# Reading a minibinder interface on an Aminobacterium protein

An arginine projects from the start of a helix on the target, the dinitrogenase iron-molybdenum cofactor biosynthesis protein from Aminobacterium. Farther along that helix lie small alanines, a methionine and another arginine. An 81-residue minibinder meets this surface with its second and third helices and the loop between them.

Target sequence: MKIAIAKNGDTVSEHFGHVEEFLVVHVENQKEVERKIYATPKGEHVPGAMPQWIATLGADVVITGGIGGRASAMLRAQGIDVLCVKPMSIELTIEAFLNQNLEVLSDQCSHDHSSL

Starting binder: QELGRITKEEFIEFLRRLAERGAAGRIQEIIRILERDDDDFSDEEYALLFQMLLPYLARQGEIDAEEAERFLREFLRRVRR

Predicted complex (target, then binder):
Amino acid sequence: MKIAIAKNGDTVSEHFGHVEEFLVVHVENQKEVERKIYATPKGEHVPGAMPQWIATLGADVVITGGIGGRASAMLRAQGIDVLCVKPMSIELTIEAFLNQNLEVLSDQCSHDHSSL
Amino acid sequence: QELGRITKEEFIEFLRRLAERGAAGRIQEIIRILERDDDDFSDEEYALLFQMLLPYLARQGEIDAEEAERFLREFLRRVRR
């Protein structure tokens, strides 16, 4: 499976639609086997551009600290689940995910109402 | 108008009609998101959501692919009035 983490430096970003990078981690048998950093597309994004781009990476799950309703609906409409987490170290987040100890705050992020 | 020709409530009714044909769980998940979000989607955003959702549901075997196409065309015709 592949998890896409909204990256703000070394921490999980609170702003799915405004993040400049995603870290994509390939997980097999509860272990990380590969990771790659992708720069988000440059320029002004039309609605749906970020959810569509995430889908092209083959992501099964998005991990973010914040996401708007439009983006969340569009990810889920493509079969991509969204895990909303407290913004903390990306490495600790990956470790918690792999150990099935990741605290998910809700099935929807509530603090960012922007569609971007 | 530029403020959208379909309301959130009308879009949710389309989703409920789709749920009667299958995939009620995934569709209710999306309805809950729409009901919580204060922002209304544009007609283009609603069309994009259907263009993402219907092929996904067809690939999962939740809805017939031909029926999904007919449903999408019905929605787009209404948006274009």

The structures and the binding verdicts drawn from them are computed, not measured. Each trial makes a replacement in the incumbent, the best binder so far.

## Trial 1: aspartate 39 to glutamate

Q: Is changing aspartate 39 to glutamate likely to strengthen binding?

A: No, it is predicted to be neutral. Asp39, in the binder's loop, forms a salt bridge with target Arg70, and Glu39 does the same. The longer side chain keeps the charge and seems to add little, although binder Phe41 gains contact with target Ala73. The starting design remains the incumbent.

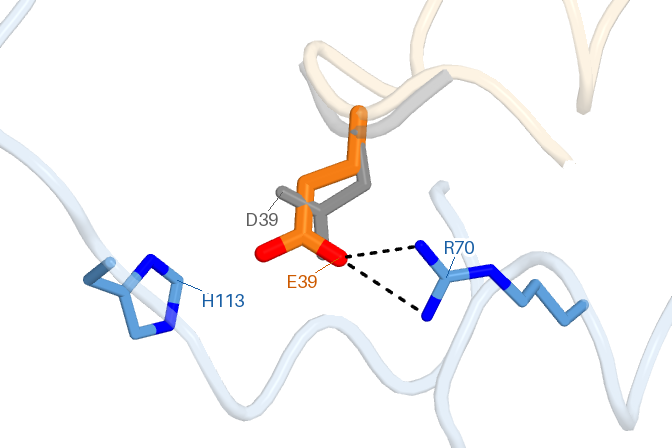
Aspartate 39 to glutamate, with the old side chain in gray, the new one in orange, and target Arg70 and His113 in blue. Each close-up shows one of several predicted models, with close polar atoms joined by dashes; a bond that most other predictions lack is treated as absent in the text.

## Trial 2: arginine 26 to leucine

Q: Is arginine 26 to leucine tolerated without loss of affinity?

A: Yes, predicted affinity is about the same. Arg26, on binder helix 2, hydrogen-bonds to the backbone of target Arg76 and pairs with target Asp81. Leu26 simply rests against Arg76. Binder Glu29 also ceases to sit near the like-charged Asp81, so nonpolar contact and reduced repulsion may offset the lost bonds. The replacement is not kept.

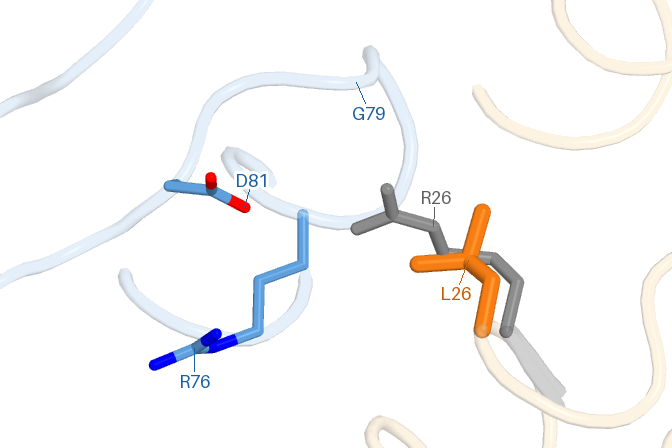
Arginine 26 to leucine, beside target Arg76, Gly79 and Asp81.

## Trial 3: aspartate 40 to leucine

Q: How does the aspartate 40 to leucine variant bind compared with the incumbent?

A: It is predicted to bind far more weakly and is dropped. The binder's loop residue Asp40 hydrogen-bonds through its backbone to target Arg70, whereas the variant cannot be placed reliably on the target. Leucine has the same backbone, so that bond alone does not explain the loss. Perhaps aspartate helps hold the loop in shape.

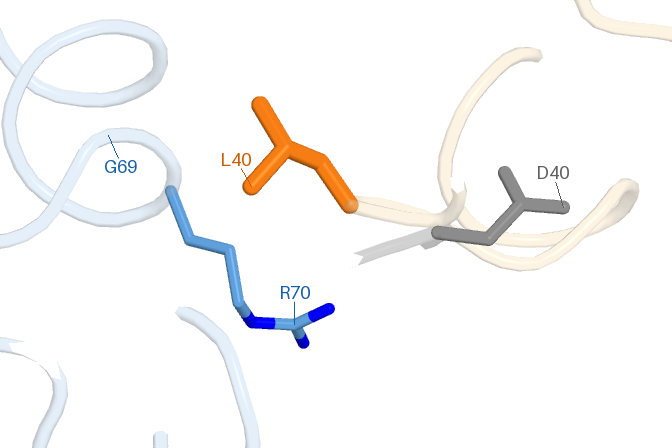
Aspartate 40 to leucine, with target Gly69 and Arg70.

## Trial 4: phenylalanine 41 to leucine

Q: Might the phenylalanine 41 to leucine variant be expected to bind more poorly?

A: No, similar binding is expected. Either side chain reaches from the binder's loop to lie against target Arg70, though with leucine, binder Glu45 stops nestling against that arginine. An aromatic ring appears unnecessary here. The incumbent stays.

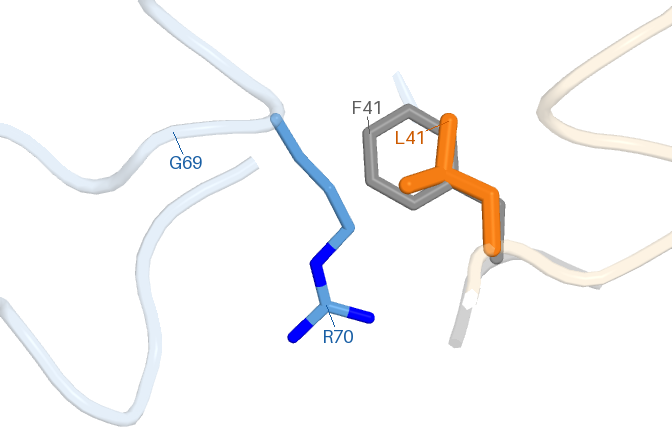
Phenylalanine 41 to leucine, near target Gly69 and Arg70.

## Trial 5: leucine 53 to methionine

Q: Could you tell me whether leucine 53 to methionine makes this a weaker binder?

A: Yes, it is predicted to be weaker, so Leu53 stays. Both residues touch target Ala77 from binder helix 3, and the contacts do not explain the difference. Branched leucine may fit the alanine's methyl group more snugly than flexible methionine does.

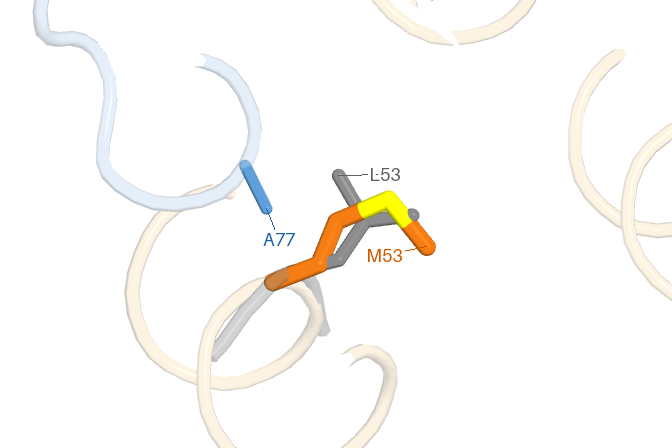
Leucine 53 to methionine, with target Ala77.

## Trial 6: isoleucine 33 to tyrosine

Q: Is isoleucine 33 to tyrosine likely to strengthen binding?

A: No, predicted binding is much weaker. Ile33, on binder helix 2, covers target Gly69, Ser72 and Ala73, whose small size lets a helix approach closely. Tyr33 keeps Ser72 but leaves the glycine and alanine for target Arg76 and Gln108. Its ring is probably too large for the original spot, and isoleucine is retained.

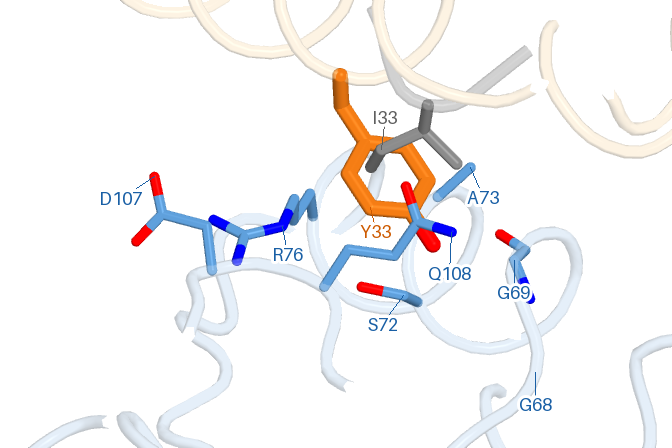
Isoleucine 33 to tyrosine, among target Gly69, Ser72, Ala73, Arg76 and Gln108.

## Trial 7: glutamate 45 to tryptophan

Q: Can the binder take glutamate 45 to tryptophan without losing affinity?

A: Yes, computed affinity is essentially unchanged. Glu45, on binder helix 3, touches target Pro47, Arg70 and Met74 and forms a salt bridge with the arginine. Trp45 gives up the bridge and spreads over target Arg70, Ala73 and Met74, while binder Leu49 also reaches Met74. Added nonpolar contact may repay the lost charge pair. The incumbent stands.

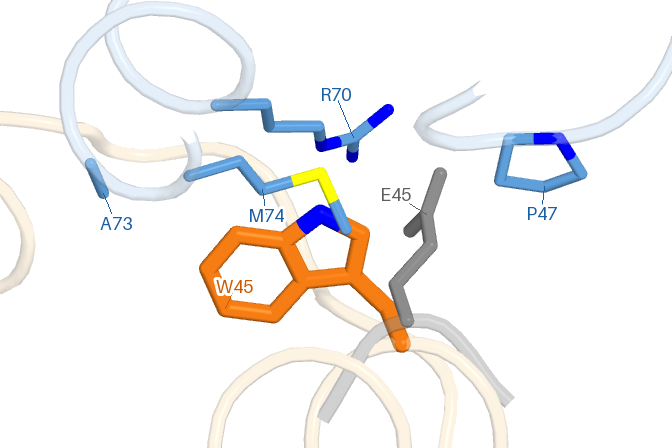
Glutamate 45 to tryptophan, with target Pro47, Arg70, Ala73 and Met74.

## Trial 8: arginine 32 to glutamine

Q: How does binding compare with the incumbent's after changing arginine 32 to glutamine?

A: It is modelled as about equal. Neither side chain at this position on binder helix 2 makes lasting contact with the target, which probably explains why removing the charge matters so little. The replacement is not carried forward.

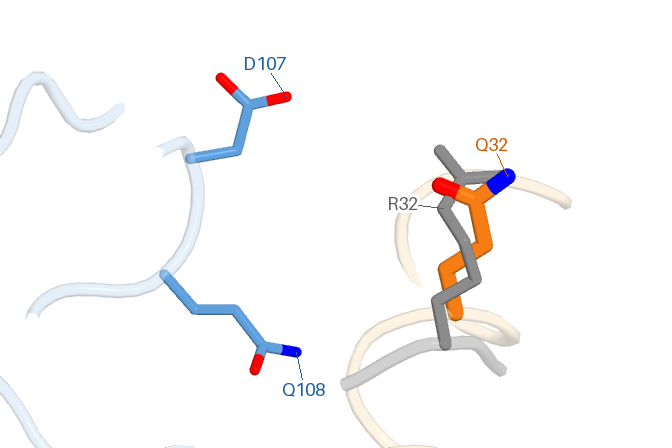
Arginine 32 to glutamine, with target Asp107 and Gln108.

## Trial 9: leucine 48 to tryptophan

Q: Might leucine 48 to tryptophan be expected to give poorer binding?

A: Yes, poorer binding is expected. Leu48, on binder helix 3, sits against target Met74. Trp48 keeps that contact and adds target Gln52 and Gln78, but its neighbours give way: binder Met52 loses target Gln52 and Met74, and binder Glu45 no longer lies snugly against target Arg70. The bulky ring seems to displace more useful contact than it supplies, and Leu48 stays.

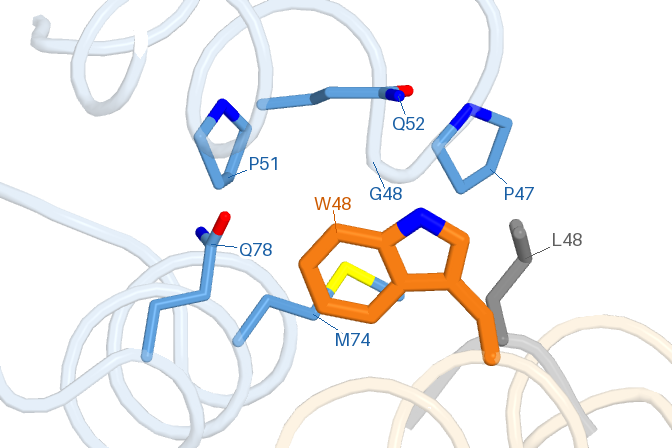
Leucine 48 to tryptophan, near target Pro47, Gln52, Met74 and Gln78.

## Trial 10: isoleucine 33 to histidine

Q: Would you say that isoleucine 33 to histidine makes a weaker binder?

A: Yes, the prediction is a weaker binder. His33 trades isoleucine's contacts with target Gly69, Ser72 and Ala73 for a hydrogen bond and close contact with target Arg76, and binder Phe41 picks up Ala73. As with tyrosine, a ring leaves the patch of small residues, which suggests that covering it matters more than reaching the arginine. The incumbent is unchanged.

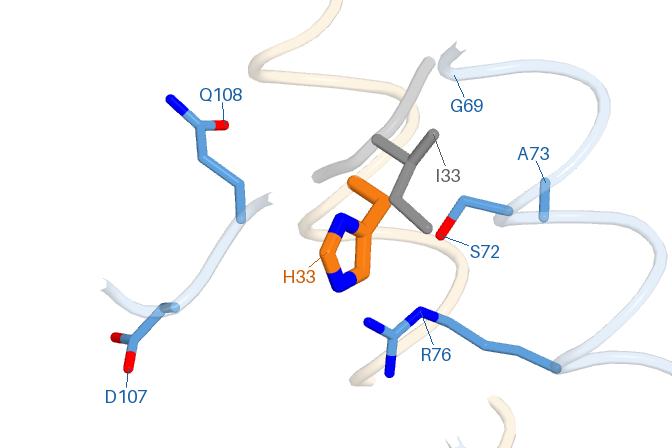
Isoleucine 33 to histidine, with target Gly69, Ser72, Ala73 and Arg76.

## Trial 11: glutamate 45 to aspartate

Q: Is glutamate 45 to aspartate likely to tighten binding?

A: Yes, tighter binding is predicted, and this variant becomes the incumbent. Asp45 still touches target Arg70 and keeps the salt bridge, but lacks glutamate's contacts with target Pro47 and Met74. Binder Leu49 shifts from target Ala77 to Met74. Leu49 also reaches Met74 in the neutral Trp45 variant, so that contact alone is an unlikely explanation. The shorter acid may hold the arginine with less flexibility to give up.

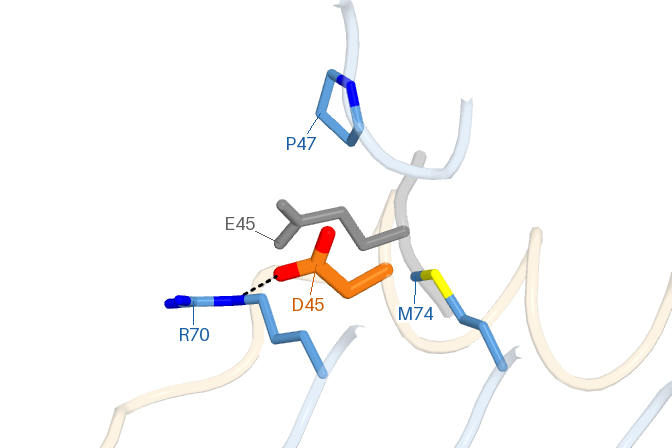
Glutamate 45 to aspartate, beside target Pro47, Arg70 and Met74.

## Trial 12: arginine 26 to valine

Q: Is arginine 26 to valine tolerated without loss of affinity?

A: No, predicted affinity falls, and Arg26 stays. In the current incumbent, binder Arg26 lies along target Arg76 and Gly79 and pairs with target Asp81. Val26 only grazes Arg76. Leucine is tolerated without the salt bridge in the starting design, so valine's problem may be that it loses the bridge and is too short to compensate.

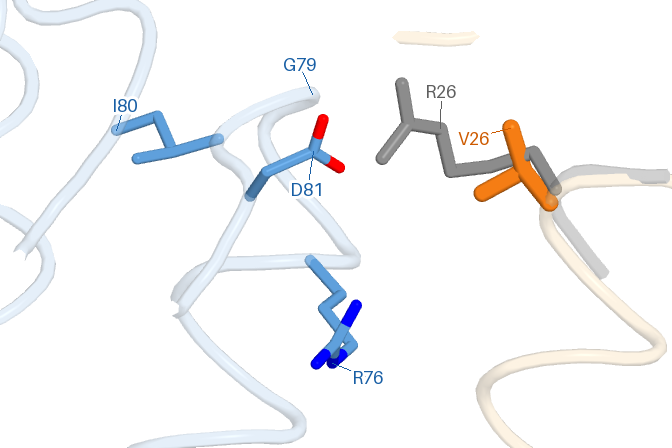
Arginine 26 to valine, with target Arg76, Gly79, Ile80 and Asp81.

## Trial 13: leucine 53 to glycine

Q: How does the leucine 53 to glycine variant bind relative to the incumbent?

A: It is computed to bind far more weakly and is discarded. With no side chain, Gly53 scarcely meets target Ala77, where leucine sits closely. Binder Arg26 also loses target Gly79 and its bridge to Asp81, and binder Ile30 loses target Arg76. Glycine probably leaves a cavity and loosens helix 3, disturbing the neighbouring helix too.

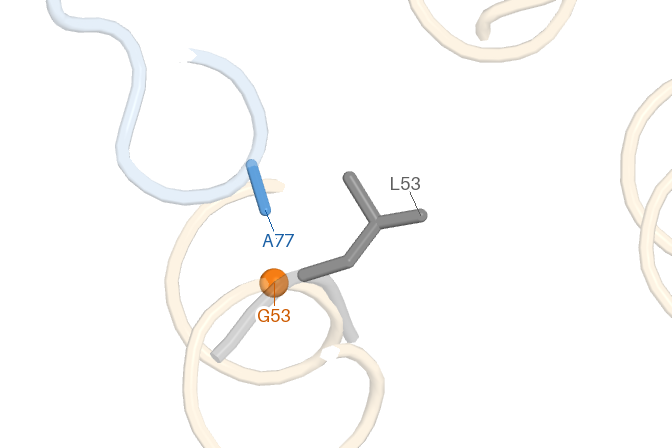
Leucine 53 to glycine, with target Ala77.

## Trial 14: aspartate 39 to glutamate

Q: With Asp45 now in the binder, might aspartate 39 to glutamate give poorer binding?

A: No, binding is again expected to be similar. In this incumbent, Asp39 has no persistent target partner, and Glu39 restores a salt bridge to target Arg70. The extra bridge may be worth little because binder Asp45 already pairs with that arginine. Asp39 is retained.

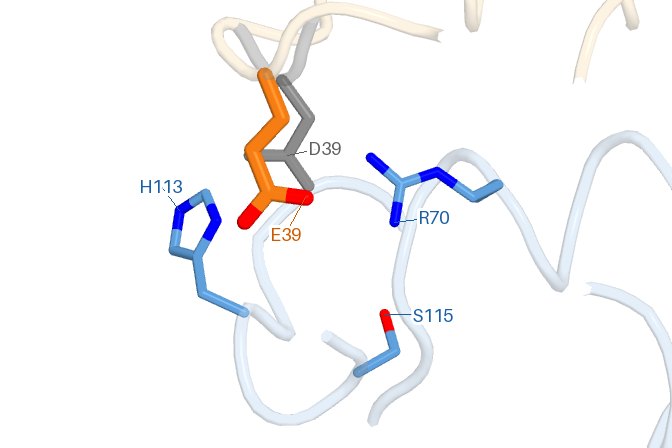
Aspartate 39 to glutamate, near target Arg70, His113 and Ser115.

## Trial 15: phenylalanine 41 to methionine

Q: Could you tell me whether phenylalanine 41 to methionine weakens binding?

A: It is predicted to be about equivalent. Met41 leans on target Arg70 as phenylalanine does. Binder Asp37 gains contact with target Gly69, and binder Leu49 moves from target Met74 back to Ala77. Together with the leucine result, this suggests that various sizeable nonpolar side chains can serve at position 41. The incumbent holds.

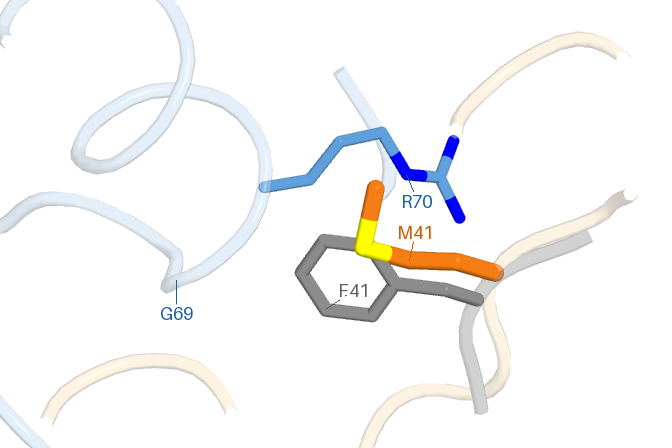
Phenylalanine 41 to methionine, beside target Gly69 and Arg70.

## Trial 16: glutamate 29 to alanine

Q: Is glutamate 29 to alanine likely to strengthen binding?

A: Yes, stronger binding is predicted, and the replacement is kept. Glu29, on binder helix 2, lies against target Arg76 and forms a salt bridge with it, but also sits near negatively charged target Asp81. Ala29 only brushes Arg76, while binder Asp37 gains a hydrogen bond to the backbone of target Gly69. Relief from repulsion, perhaps helped by that new bond, appears to outweigh the lost bridge.

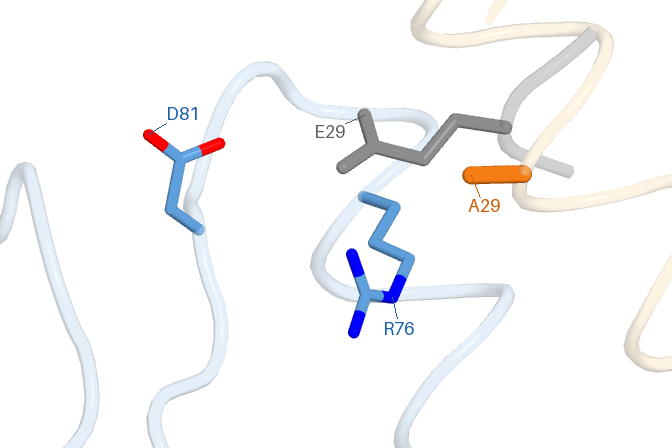
Glutamate 29 to alanine, with target Arg76 and Asp81.

## The resulting design

The best design overall combines glutamate 45 to aspartate with glutamate 29 to alanine. It is predicted to bind better than the starting design, and its interface is modelled with confidence.

Final binder: QELGRITKEEFIEFLRRLAERGAAGRIQAIIRILERDDDDFSDEDYALLFQMLLPYLARQGEIDAEEAERFLREFLRRVRR

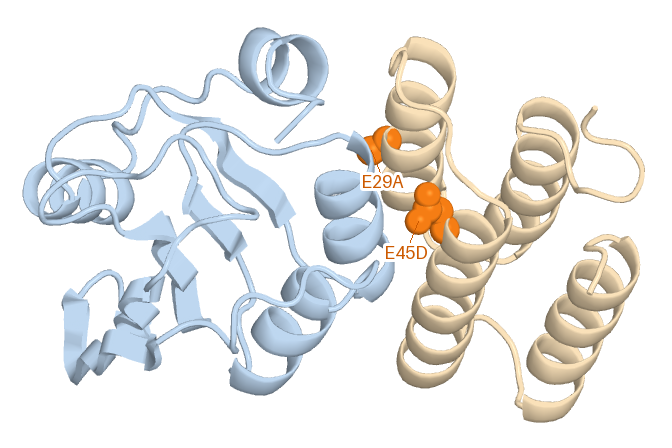
The whole final complex, with the target in pale blue, the binder in pale orange, and binder Ala29 and Asp45 as orange spheres.

## What this target wants from a binder

The predictions favor branched nonpolar side chains over the small residues of the target helix: binder Ile33 on target Gly69, Ser72 and Ala73, and binder Leu53 on target Ala77. Binder Leu48, Leu49 and Met52 gather around target Met74, and binder Ile30 and Tyr56 extend the interface, though of these only Leu48 is tested.

Around target Arg70, the predictions favor a short acid at binder position 45 and keeping Asp40 in the loop. Binder position 41 accepts phenylalanine, leucine or methionine, and position 39 takes either acid. Near target Arg76 and Asp81, they favor a small, uncharged residue at binder position 29 and one with enough reach, such as arginine or leucine, at position 26.

On the same computed evidence, a binder should avoid tyrosine or histidine at 33, tryptophan at 48, methionine or glycine at 53, leucine at 40 and valine at 26. An acid that pairs with target Arg76 also seems best avoided if it must sit beside target Asp81.